How can an antibody grip a surface where oily isoleucine and leucine side chains sit among serines, asparagines and charged residues? It has to cover the former while offering the latter partners to replace the water they lose. The target here is a response regulatory domain-containing protein from Cytophagales, and the binder is an antibody Fv. All complexes are computed models, and all outcomes are predictions rather than measurements.

Target: MSDAKKILVGEDSSIIINLTKNVLAFENYQMKAARNGKQVLELLEKEDFDLILMDISMPVMDGVECLQHIRNLPDPVKSKLPVIAISGNIRNYTPEEFRKLGFNDFIQKPLDYDKVLATVKKFLS

Starting design: VH: EVQLVQSGAEVKKPGESLKISCKGSGYELTPYLSGWVRQMPGKGLEWMGLIFPFGYYLEYSPSFQGQVTISADKSITTAYLQWSSLKASDTAMYYCAREDVENSEYHWSWGQGTLVTVSS VL: DIVMTQTPLSSPVTLGQPASISCRSSQSLDDDDLFKALSWLQQRPGQPPRLLIYEASRRQSGVPDRFSGSGAGTDFTLKISRVEAEDVGVYYCMQYLQNPYTFGGGTKVEIK

The predicted pose of the binder on its target:
Amino acid sequence: MSDAKKILVGEDSSIIINLTKNVLAFENYQMKAARNGKQVLELLEKEDFDLILMDISMPVMDGVECLQHIRNLPDPVKSKLPVIAISGNIRNYTPEEFRKLGFNDFIQKPLDYDKVLATVKKFLS
Amino acid sequence: EVQLVQSGAEVKKPGESLKISCKGSGYELTPYLSGWVRQMPGKGLEWMGLIFPFGYYLEYSPSFQGQVTISADKSITTAYLQWSSLKASDTAMYYCAREDVENSEYHWSWGQGTLVTVSS
Amino acid sequence: DIVMTQTPLSSPVTLGQPASISCRSSQSLDDDDLFKALSWLQQRPGQPPRLLIYEASRRQSGVPDRFSGSGAGTDFTLKISRVEAEDVGVYYCMQYLQNPYTFGGGTKVEIK
Repeated sequence: MSDAKKILVGEDSSIIINLTKNVLAFENYQMKAARNGKQVLELLEKEDFDLILMDISMPVMDGVECLQHIRNLPDPVKSKLPVIAISGNIRNYTPEEFRKLGFNDFIQKPLDYDKVLATVKKFLS
Repeated sequence: EVQLVQSGAEVKKPGESLKISCKGSGYELTPYLSGWVRQMPGKGLEWMGLIFPFGYYLEYSPSFQGQVTISADKSITTAYLQWSSLKASDTAMYYCAREDVENSEYHWSWGQGTLVTVSS
Repeated sequence: DIVMTQTPLSSPVTLGQPASISCRSSQSLDDDDLFKALSWLQQRPGQPPRLLIYEASRRQSGVPDRFSGSGAGTDFTLKISRVEAEDVGVYYCMQYLQNPYTFGGGTKVEIK
């Protein structure tokens, strides 16, 4: 009965979107991408997801602002989704600081796709 | 902007091994995808494969699978293309290209090319 | 493999006049209506390739605005509104939707 898990990815780079899609497909995860935080919110309104990978540095609406909107959604299933930050600014943030912002975990850039898969599996059981 | 410097031109005989390099200079500490492209004399461009040195992702175009090895050093500043046994048909210009995954302003940078000549 | 077909093979152009280069793919390059996985490269004589356009229509930083890209699905066009002497070279389209990435055969732009 359990269908493939579906991951929403907030990422502006088309090459990274396609690379990430290929990597996630090795584990039979489905993926949909959003190019900014506003698109993340629009997709969450229309579709169901099991996890969000979200680059903090996105145009239009960054990942921190996007997370705040997600956590304030009236649907508790969506507002409590696992949201994993992707950040290049590790010097400015500890793991505890990301959790205080409301993220469930983080992946420091540069992306290590083995670490990406391990983190996704941790939150998807 | 990252400047890519490739190793110098090579003249080799069939059966010899070769490893050519592509080193980033400037602010090369940012994450990147590194690709290799072949251009045979008088011909167009052919994608050979890519590596993400900051992870475990390595992908070859099928026609180059098993023909070359794409790698990067531990410092992740240099990518390599290597042959265990060169053929005359490997005579070509080889370009590296890099996509900076964190810089939305510049998507690809190209090295100057490495001419490889394989003849008896 | 996605086959990329470029036309024309050669485009001799009078200085200051427009040039138009066509690229056709064997399958759609639209990725979930999010973007079009098509780039345009320029290779000047004796030089490495240089990225001009990505996502079919977005100019790389530092590329003059006389270069524009358009298209969707399987049909894409690069236009040079006013060809300058420095635009002489070979132009390639490239798809990056799926492995292997593939190039068109190239279009040589030259001043007649």

H: and L: mark the binder's heavy and light chains, and unprefixed residues belong to the target. Numbering is sequential along each chain and follows no antibody scheme. At the start, the heavy chain covers Ile15, Ile16, Leu19, Val23 and the stretch around Pro110, while the light chain meets Ser14, Asn18, Lys21 and Arg35. Each variant is made from the running best and compared with it.

Q: What happens with L:L34V and L:A37Y together?

A: The variant ranks far better and becomes the running best. L:Ala37 only grazes Asn18, whereas tyrosine rests against both Ser14 and Asn18, plausibly filling a gap. The shorter L:Val34 keeps Arg35 but gives up Ala33. L:Phe35 trades Asn18 for Asp12 and Ser13, and H:Tyr57 gains a hydrogen bond to Asn22. Neither swap can be credited alone.

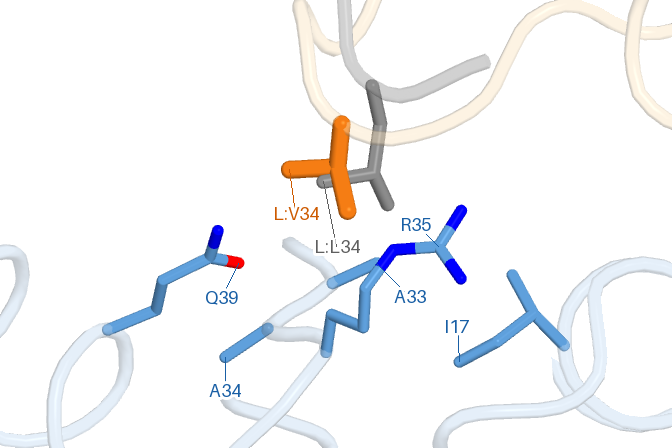
L:L34V near Ala33 and Arg35, with the old side chain gray, the new one orange and target residues blue. Here and below, any dashes link polar atoms that lie close in one sampled model; the text counts only contacts that most of the models share.

Q: How do H:E102D and L:F35P fare?

A: They are predicted to be very harmful. H:Glu102 only brushes Lys109 and Pro110, but L:Phe35 touches Asp12, Ser13, Ser14, Ile17, Ala33 and Arg35, a spread that proline probably cannot cover. The variant cannot be placed reliably on the target, so its contacts are unknown.

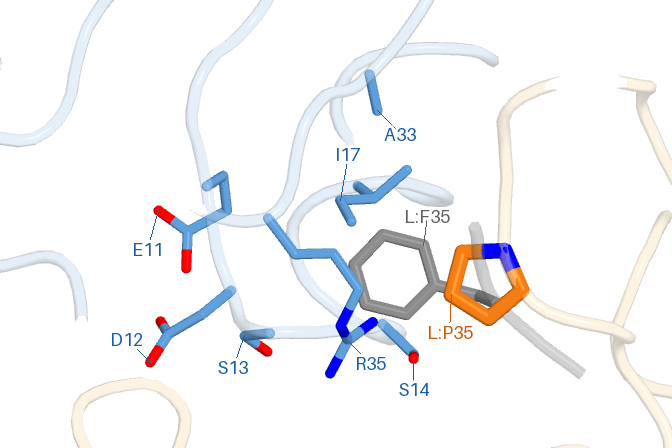
L:F35P beside Asp12, Ser14, Ile17 and Arg35.

Q: What about H:G55V with H:Y57L?

A: This pair ranks far worse, with no dependable binding arrangement. H:Tyr57 lies against Leu19 and Val23 and hydrogen-bonds to Asn22, a bond that a leucine side chain cannot make. Branched valine may also strain the loop where H:Gly55 skirts Leu111 through Asp114. Either swap could be responsible.

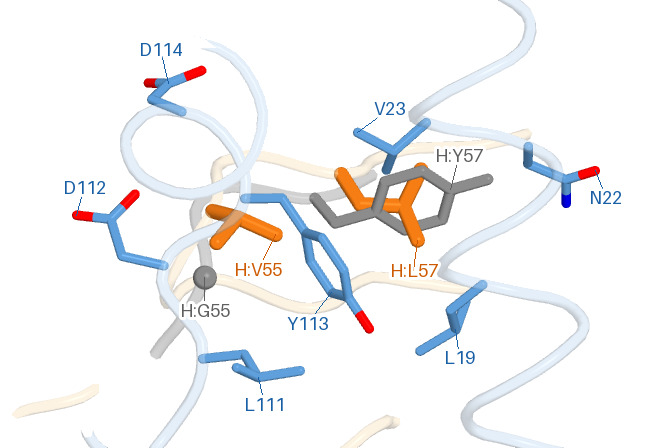
H:G55V and H:Y57L near Leu19, Asn22 and Tyr113, with the variant laid onto the earlier pose.

Q: What does L:F35P do alone?

A: It is expected to reduce affinity sharply, and the complex is again uncertain. This swap is thus damaging without H:E102D. Losing the broad aromatic face, constraining the loop backbone, or both could explain why.

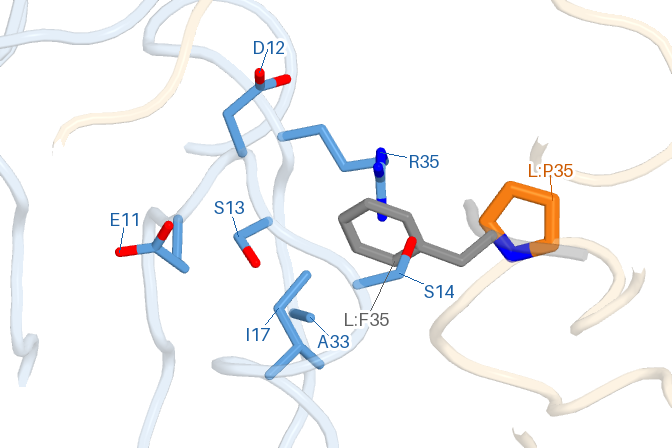
L:F35P with Ser13, Ile17 and Ala33.

Q: And H:G55H?

A: It ranks worse. Histidine only skims Val23, Tyr113 and Asp114. Contacts appear elsewhere, including H:Phe52 against Leu19, but H:Glu59 loses its hydrogen bond to Asn22. Adding a side chain here seems to shift the fit while contributing little itself.

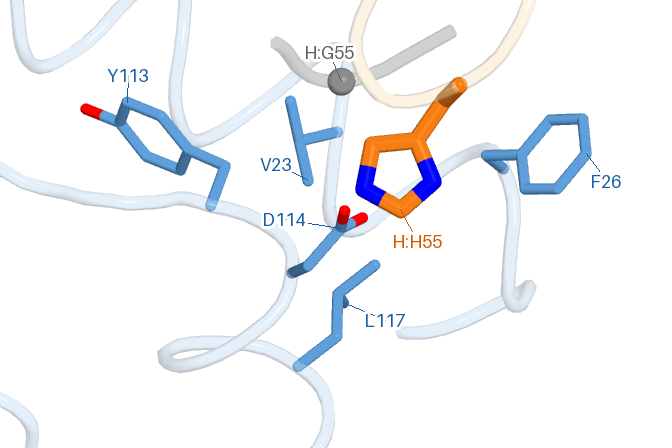
H:G55H near Val23, Tyr113 and Asp114, with the old binder laid onto the new pose.

Q: What comes of L:D32E?

A: The swap is predicted to be harmful. Aspartate hardly reaches Ala33, while the longer glutamate forms a salt bridge with Lys32. However, L:Val34 loses touch with Arg35, and the new charge pair may not repay that loss.

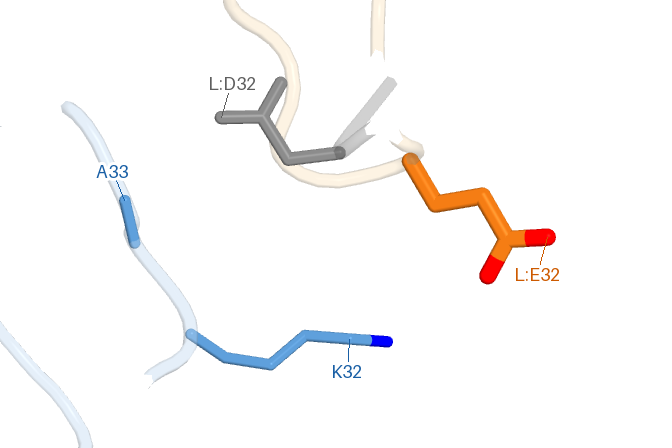
L:D32E beside Lys32 and Ala33.

Q: How does H:Y56S compare?

A: It ranks about level and is not adopted. Both side chains merely graze Asp114, suggesting that the ring does little in this design. Elsewhere H:Phe52 gains Pro110 and L:Tyr37 loses Asn18.

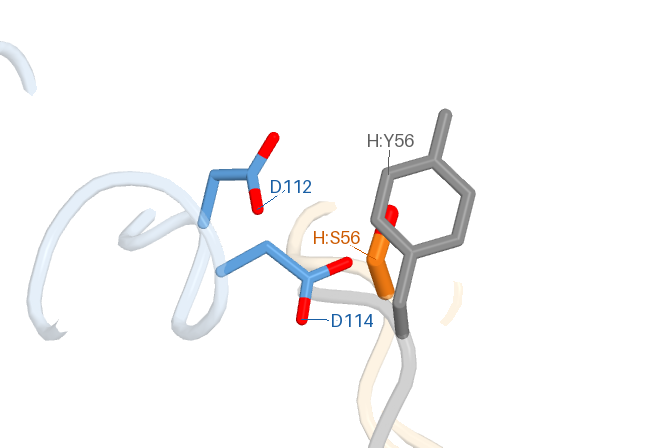
H:Y56S near Asp112 and Asp114.

Q: What if H:Y57L is paired with L:Y37G?

A: A large drop in affinity is expected, and no trustworthy pose emerges. The swaps remove one tyrosine from Leu19, Asn22 and Val23 and another from Ser14 and Asn18. The smaller replacements probably leave this helix poorly covered, though their effects cannot be separated.

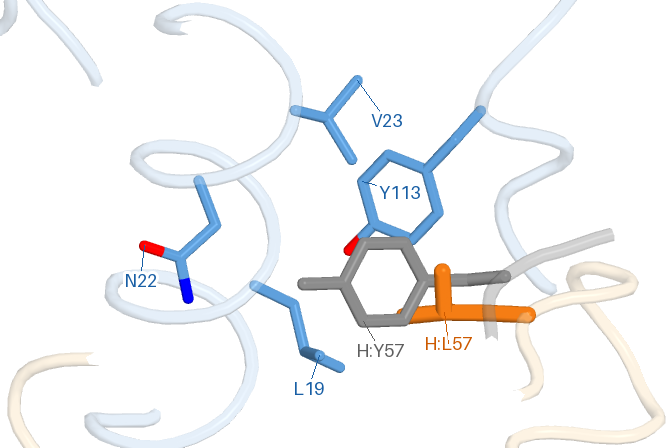
H:Y57L with Leu19, Asn22, Val23 and Tyr113.

Q: What is the effect of H:P31D?

A: It is expected to enhance affinity greatly, and the variant becomes the running best. Aspartate sits against Pro110 as proline does. The gains lie elsewhere: H:Leu50 meets Leu19, H:Tyr57 meets Tyr113, and L:Tyr101 meets Ile15. A freer backbone may let the binder settle onto these hydrophobic residues. The negative charge might also suit nearby Lys109, although no salt bridge is seen.

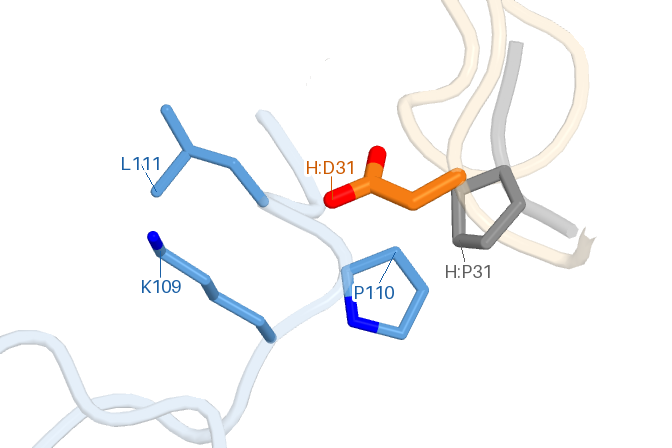
H:P31D beside Lys109, Pro110 and Leu111.

Q: How about H:N103G with L:F35P?

A: The combination ranks far worse, and its placement is unresolved. H:Asn103 has no lasting target contact to lose. Glycine there does not offset the proline swap, which again removes the ring between Ile17 and Arg35 and is the likelier cause.

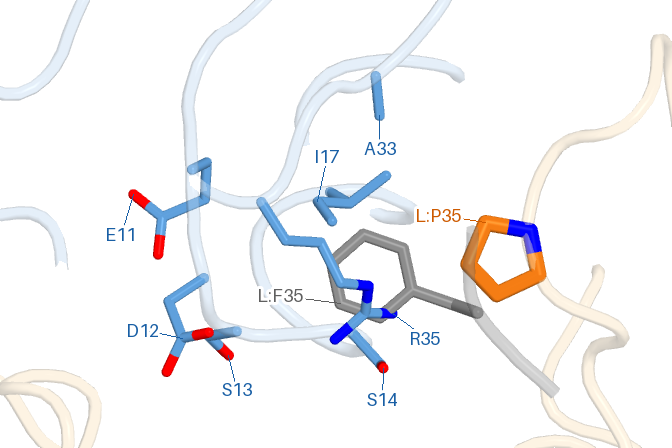
L:F35P near Asp12, Ile17 and Arg35.

Q: What do H:E99I and L:D33F do?

A: They are predicted to be harmless, but bring no advance and are set aside. Isoleucine makes a hydrophobic contact with Ile15, which glutamate only brushes, and H:Tyr106 gains hydrogen bonds to Ser14 and the Ile15 backbone. Yet H:Leu33 and L:Tyr101 both lose Ile15, so the changes may cancel. Neither L:Asp33 nor L:Phe33 steadily engages the target.

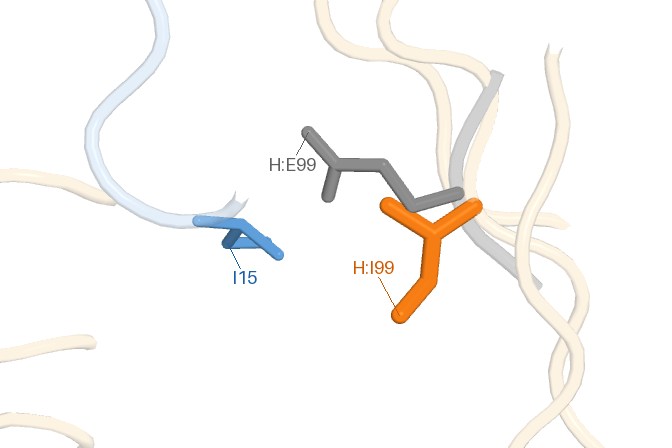
H:E99I next to Ile15.

Q: Where does L:N99L rank?

A: Far below the running best. Asparagine has no steady contact, while leucine leans on Asn22. Meanwhile H:Leu33 loses Ile15, H:Leu50 loses Leu19 and H:Tyr56 loses Asp112. Pressing an oily group against a polar amide appears to cost better packing elsewhere.

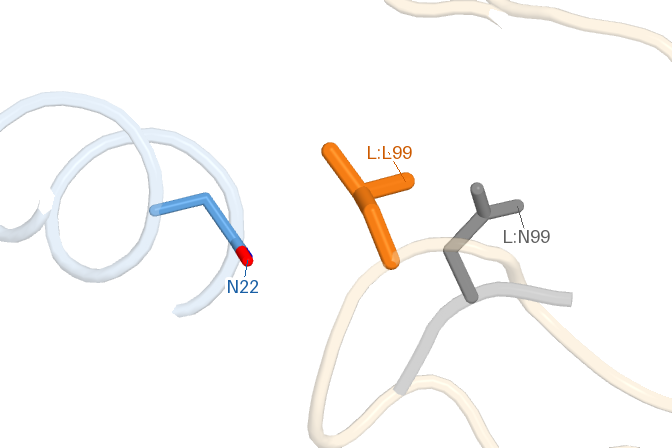
L:N99L next to Asn22.

Q: What follows from L:Y37F plus L:Y101M?

A: The pair is predicted to be strongly harmful, leaving no convincing complex. Phenylalanine removes the hydroxyl from the ring beside Ser14 and Asn18, and methionine replaces the ring on Ile15 with a flexible chain. Polarity at the first site or shape at the second could matter.

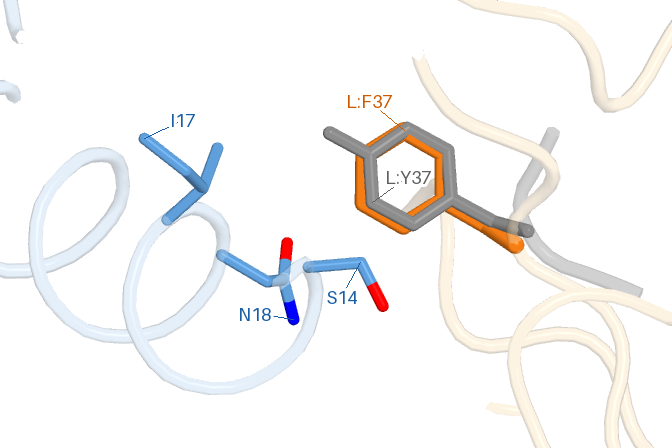
L:Y37F with Ser14, Ile17 and Asn18.

Q: And H:F54N together with L:N99L?

A: This variant ranks far worse. H:Phe54 rests on Pro110, whereas asparagine only skims Leu111, Asp112 and Tyr113. Like the residue it replaces, L:Leu99 finds no steady partner here. Despite a new salt bridge from L:Asp31 to Lys21, H:Leu33 and H:Leu50 lose their hydrophobic contacts, and the backbone hydrogen bond between H:Gly55 and Tyr113 disappears. Since L:N99L is damaging alone, the share due to H:F54N is unclear.

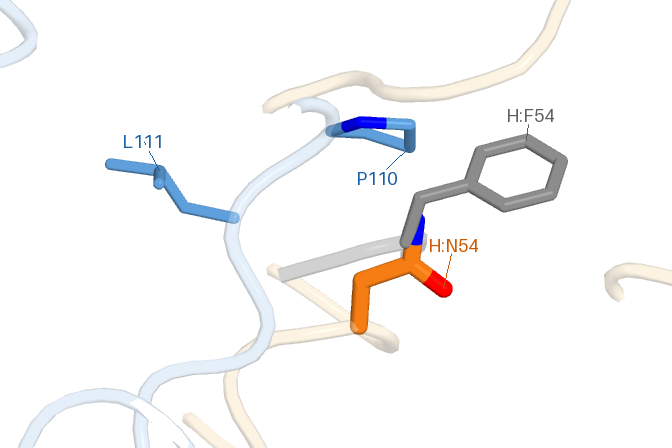
H:F54N near Pro110 and Leu111.

Q: What does L:L97Y change?

A: Predicted affinity stays about the same, and the running best keeps leucine. Both residues hydrogen-bond to Asn18 through their backbone, which probably explains why the side chain matters little.

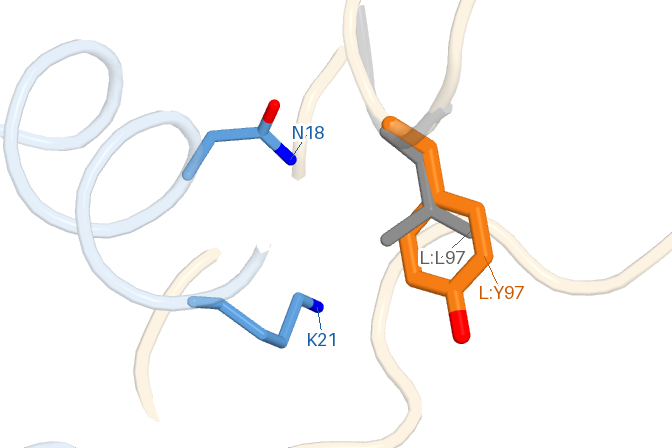
L:L97Y beside Asn18 and Lys21.

Q: How do L:E55Y and L:Y101N perform?

A: They are expected to reduce affinity severely, and the binder's position becomes uncertain. L:Glu55 touches Ser14 and forms a salt bridge with Arg35, which neutral tyrosine cannot reproduce. Small, polar asparagine also seems a poor substitute for L:Tyr101 against Ile15. Neither swap is tested separately.

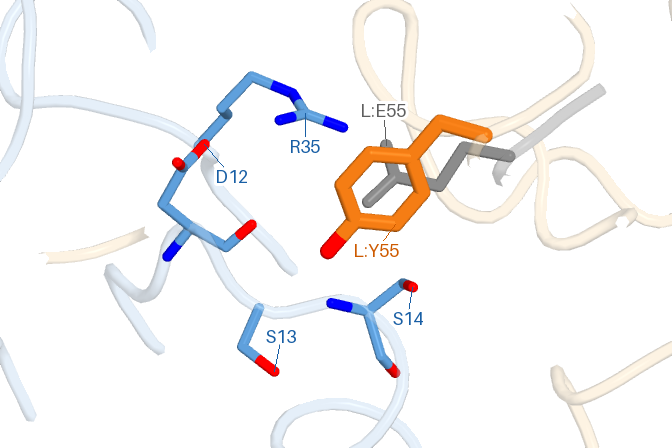
L:E55Y near Ser14 and Arg35, with the variant laid onto the earlier pose.

Q: What happens with H:F54L and H:V101Y?

A: The result ranks far worse. H:Phe54 covers Pro110 and H:Val101 covers Ile16, but neither replacement holds a steady contact. L:Arg58 gains a salt bridge with Asp12, while H:Leu50 leaves Leu19 and the hydrogen bonds from H:Gly55 to Tyr113 and H:Tyr57 to Asn22 vanish. Altered size at either site may unseat the heavy chain.

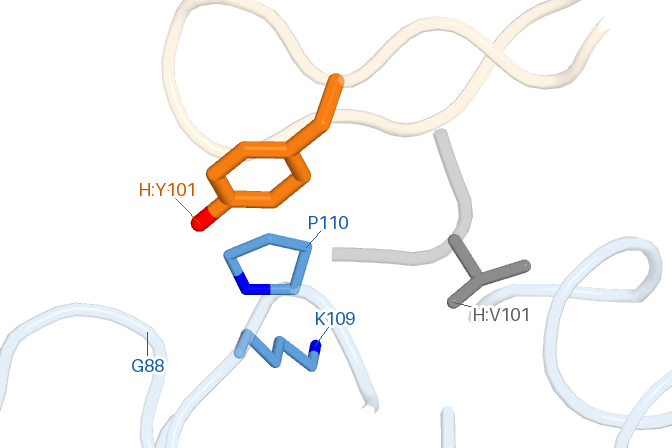
H:V101Y near Gly88, Lys109 and Pro110, with the old binder laid onto the new pose.

Q: Which design is best overall?

A: The one carrying L:L34V, L:A37Y and H:P31D. It ranks far better than the start, and its interface is modelled with confidence.

Final design: VH: EVQLVQSGAEVKKPGESLKISCKGSGYELTDYLSGWVRQMPGKGLEWMGLIFPFGYYLEYSPSFQGQVTISADKSITTAYLQWSSLKASDTAMYYCAREDVENSEYHWSWGQGTLVTVSS VL: DIVMTQTPLSSPVTLGQPASISCRSSQSLDDDDVFKYLSWLQQRPGQPPRLLIYEASRRQSGVPDRFSGSGAGTDFTLKISRVEAEDVGVYYCMQYLQNPYTFGGGTKVEIK

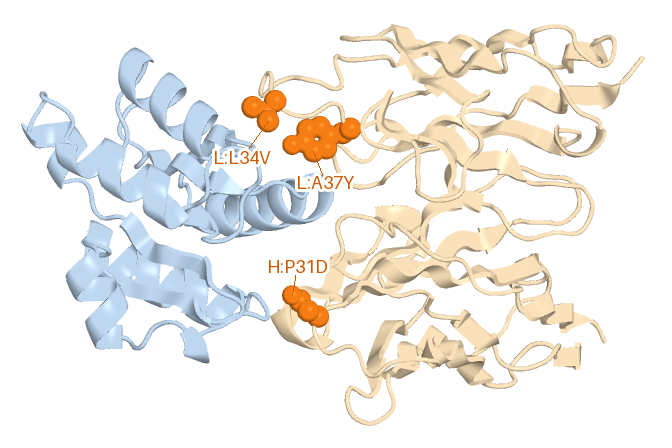
The final complex, with the target pale blue, the binder pale orange and side chains that differ from the start as orange spheres.

Q: What does this target want from a binder?

A: The predictions favor aromatic coverage of the helix running from Ser14 to Val23: L:Phe35 at its start, L:Tyr37 and L:Tyr96 by Ser14 and Asn18, L:Tyr101 on Ile15, and H:Tyr57 across Leu19 and Val23 with a hydrogen bond to Asn22. Hydrophobic H:Leu33, H:Leu50, H:Phe52 and H:Val101 complete the cover. Near Pro110, aspartate is favored over proline at H:31, alongside H:Phe54, while L:Val34 and acidic L:Glu55 meet Arg35. Many of these preferences rest on contacts or paired swaps and remain tentative.

Single swaps argue against proline at L:35, leucine at L:99, histidine at H:55 and glutamate at L:32, whereas H:56 and L:97 tolerate the replacements tried. Above all, the predictions favor preserving the packing on Ile15 and Leu19 and the hydrogen bonds to Asn22 and Tyr113 over adding an isolated contact at their expense.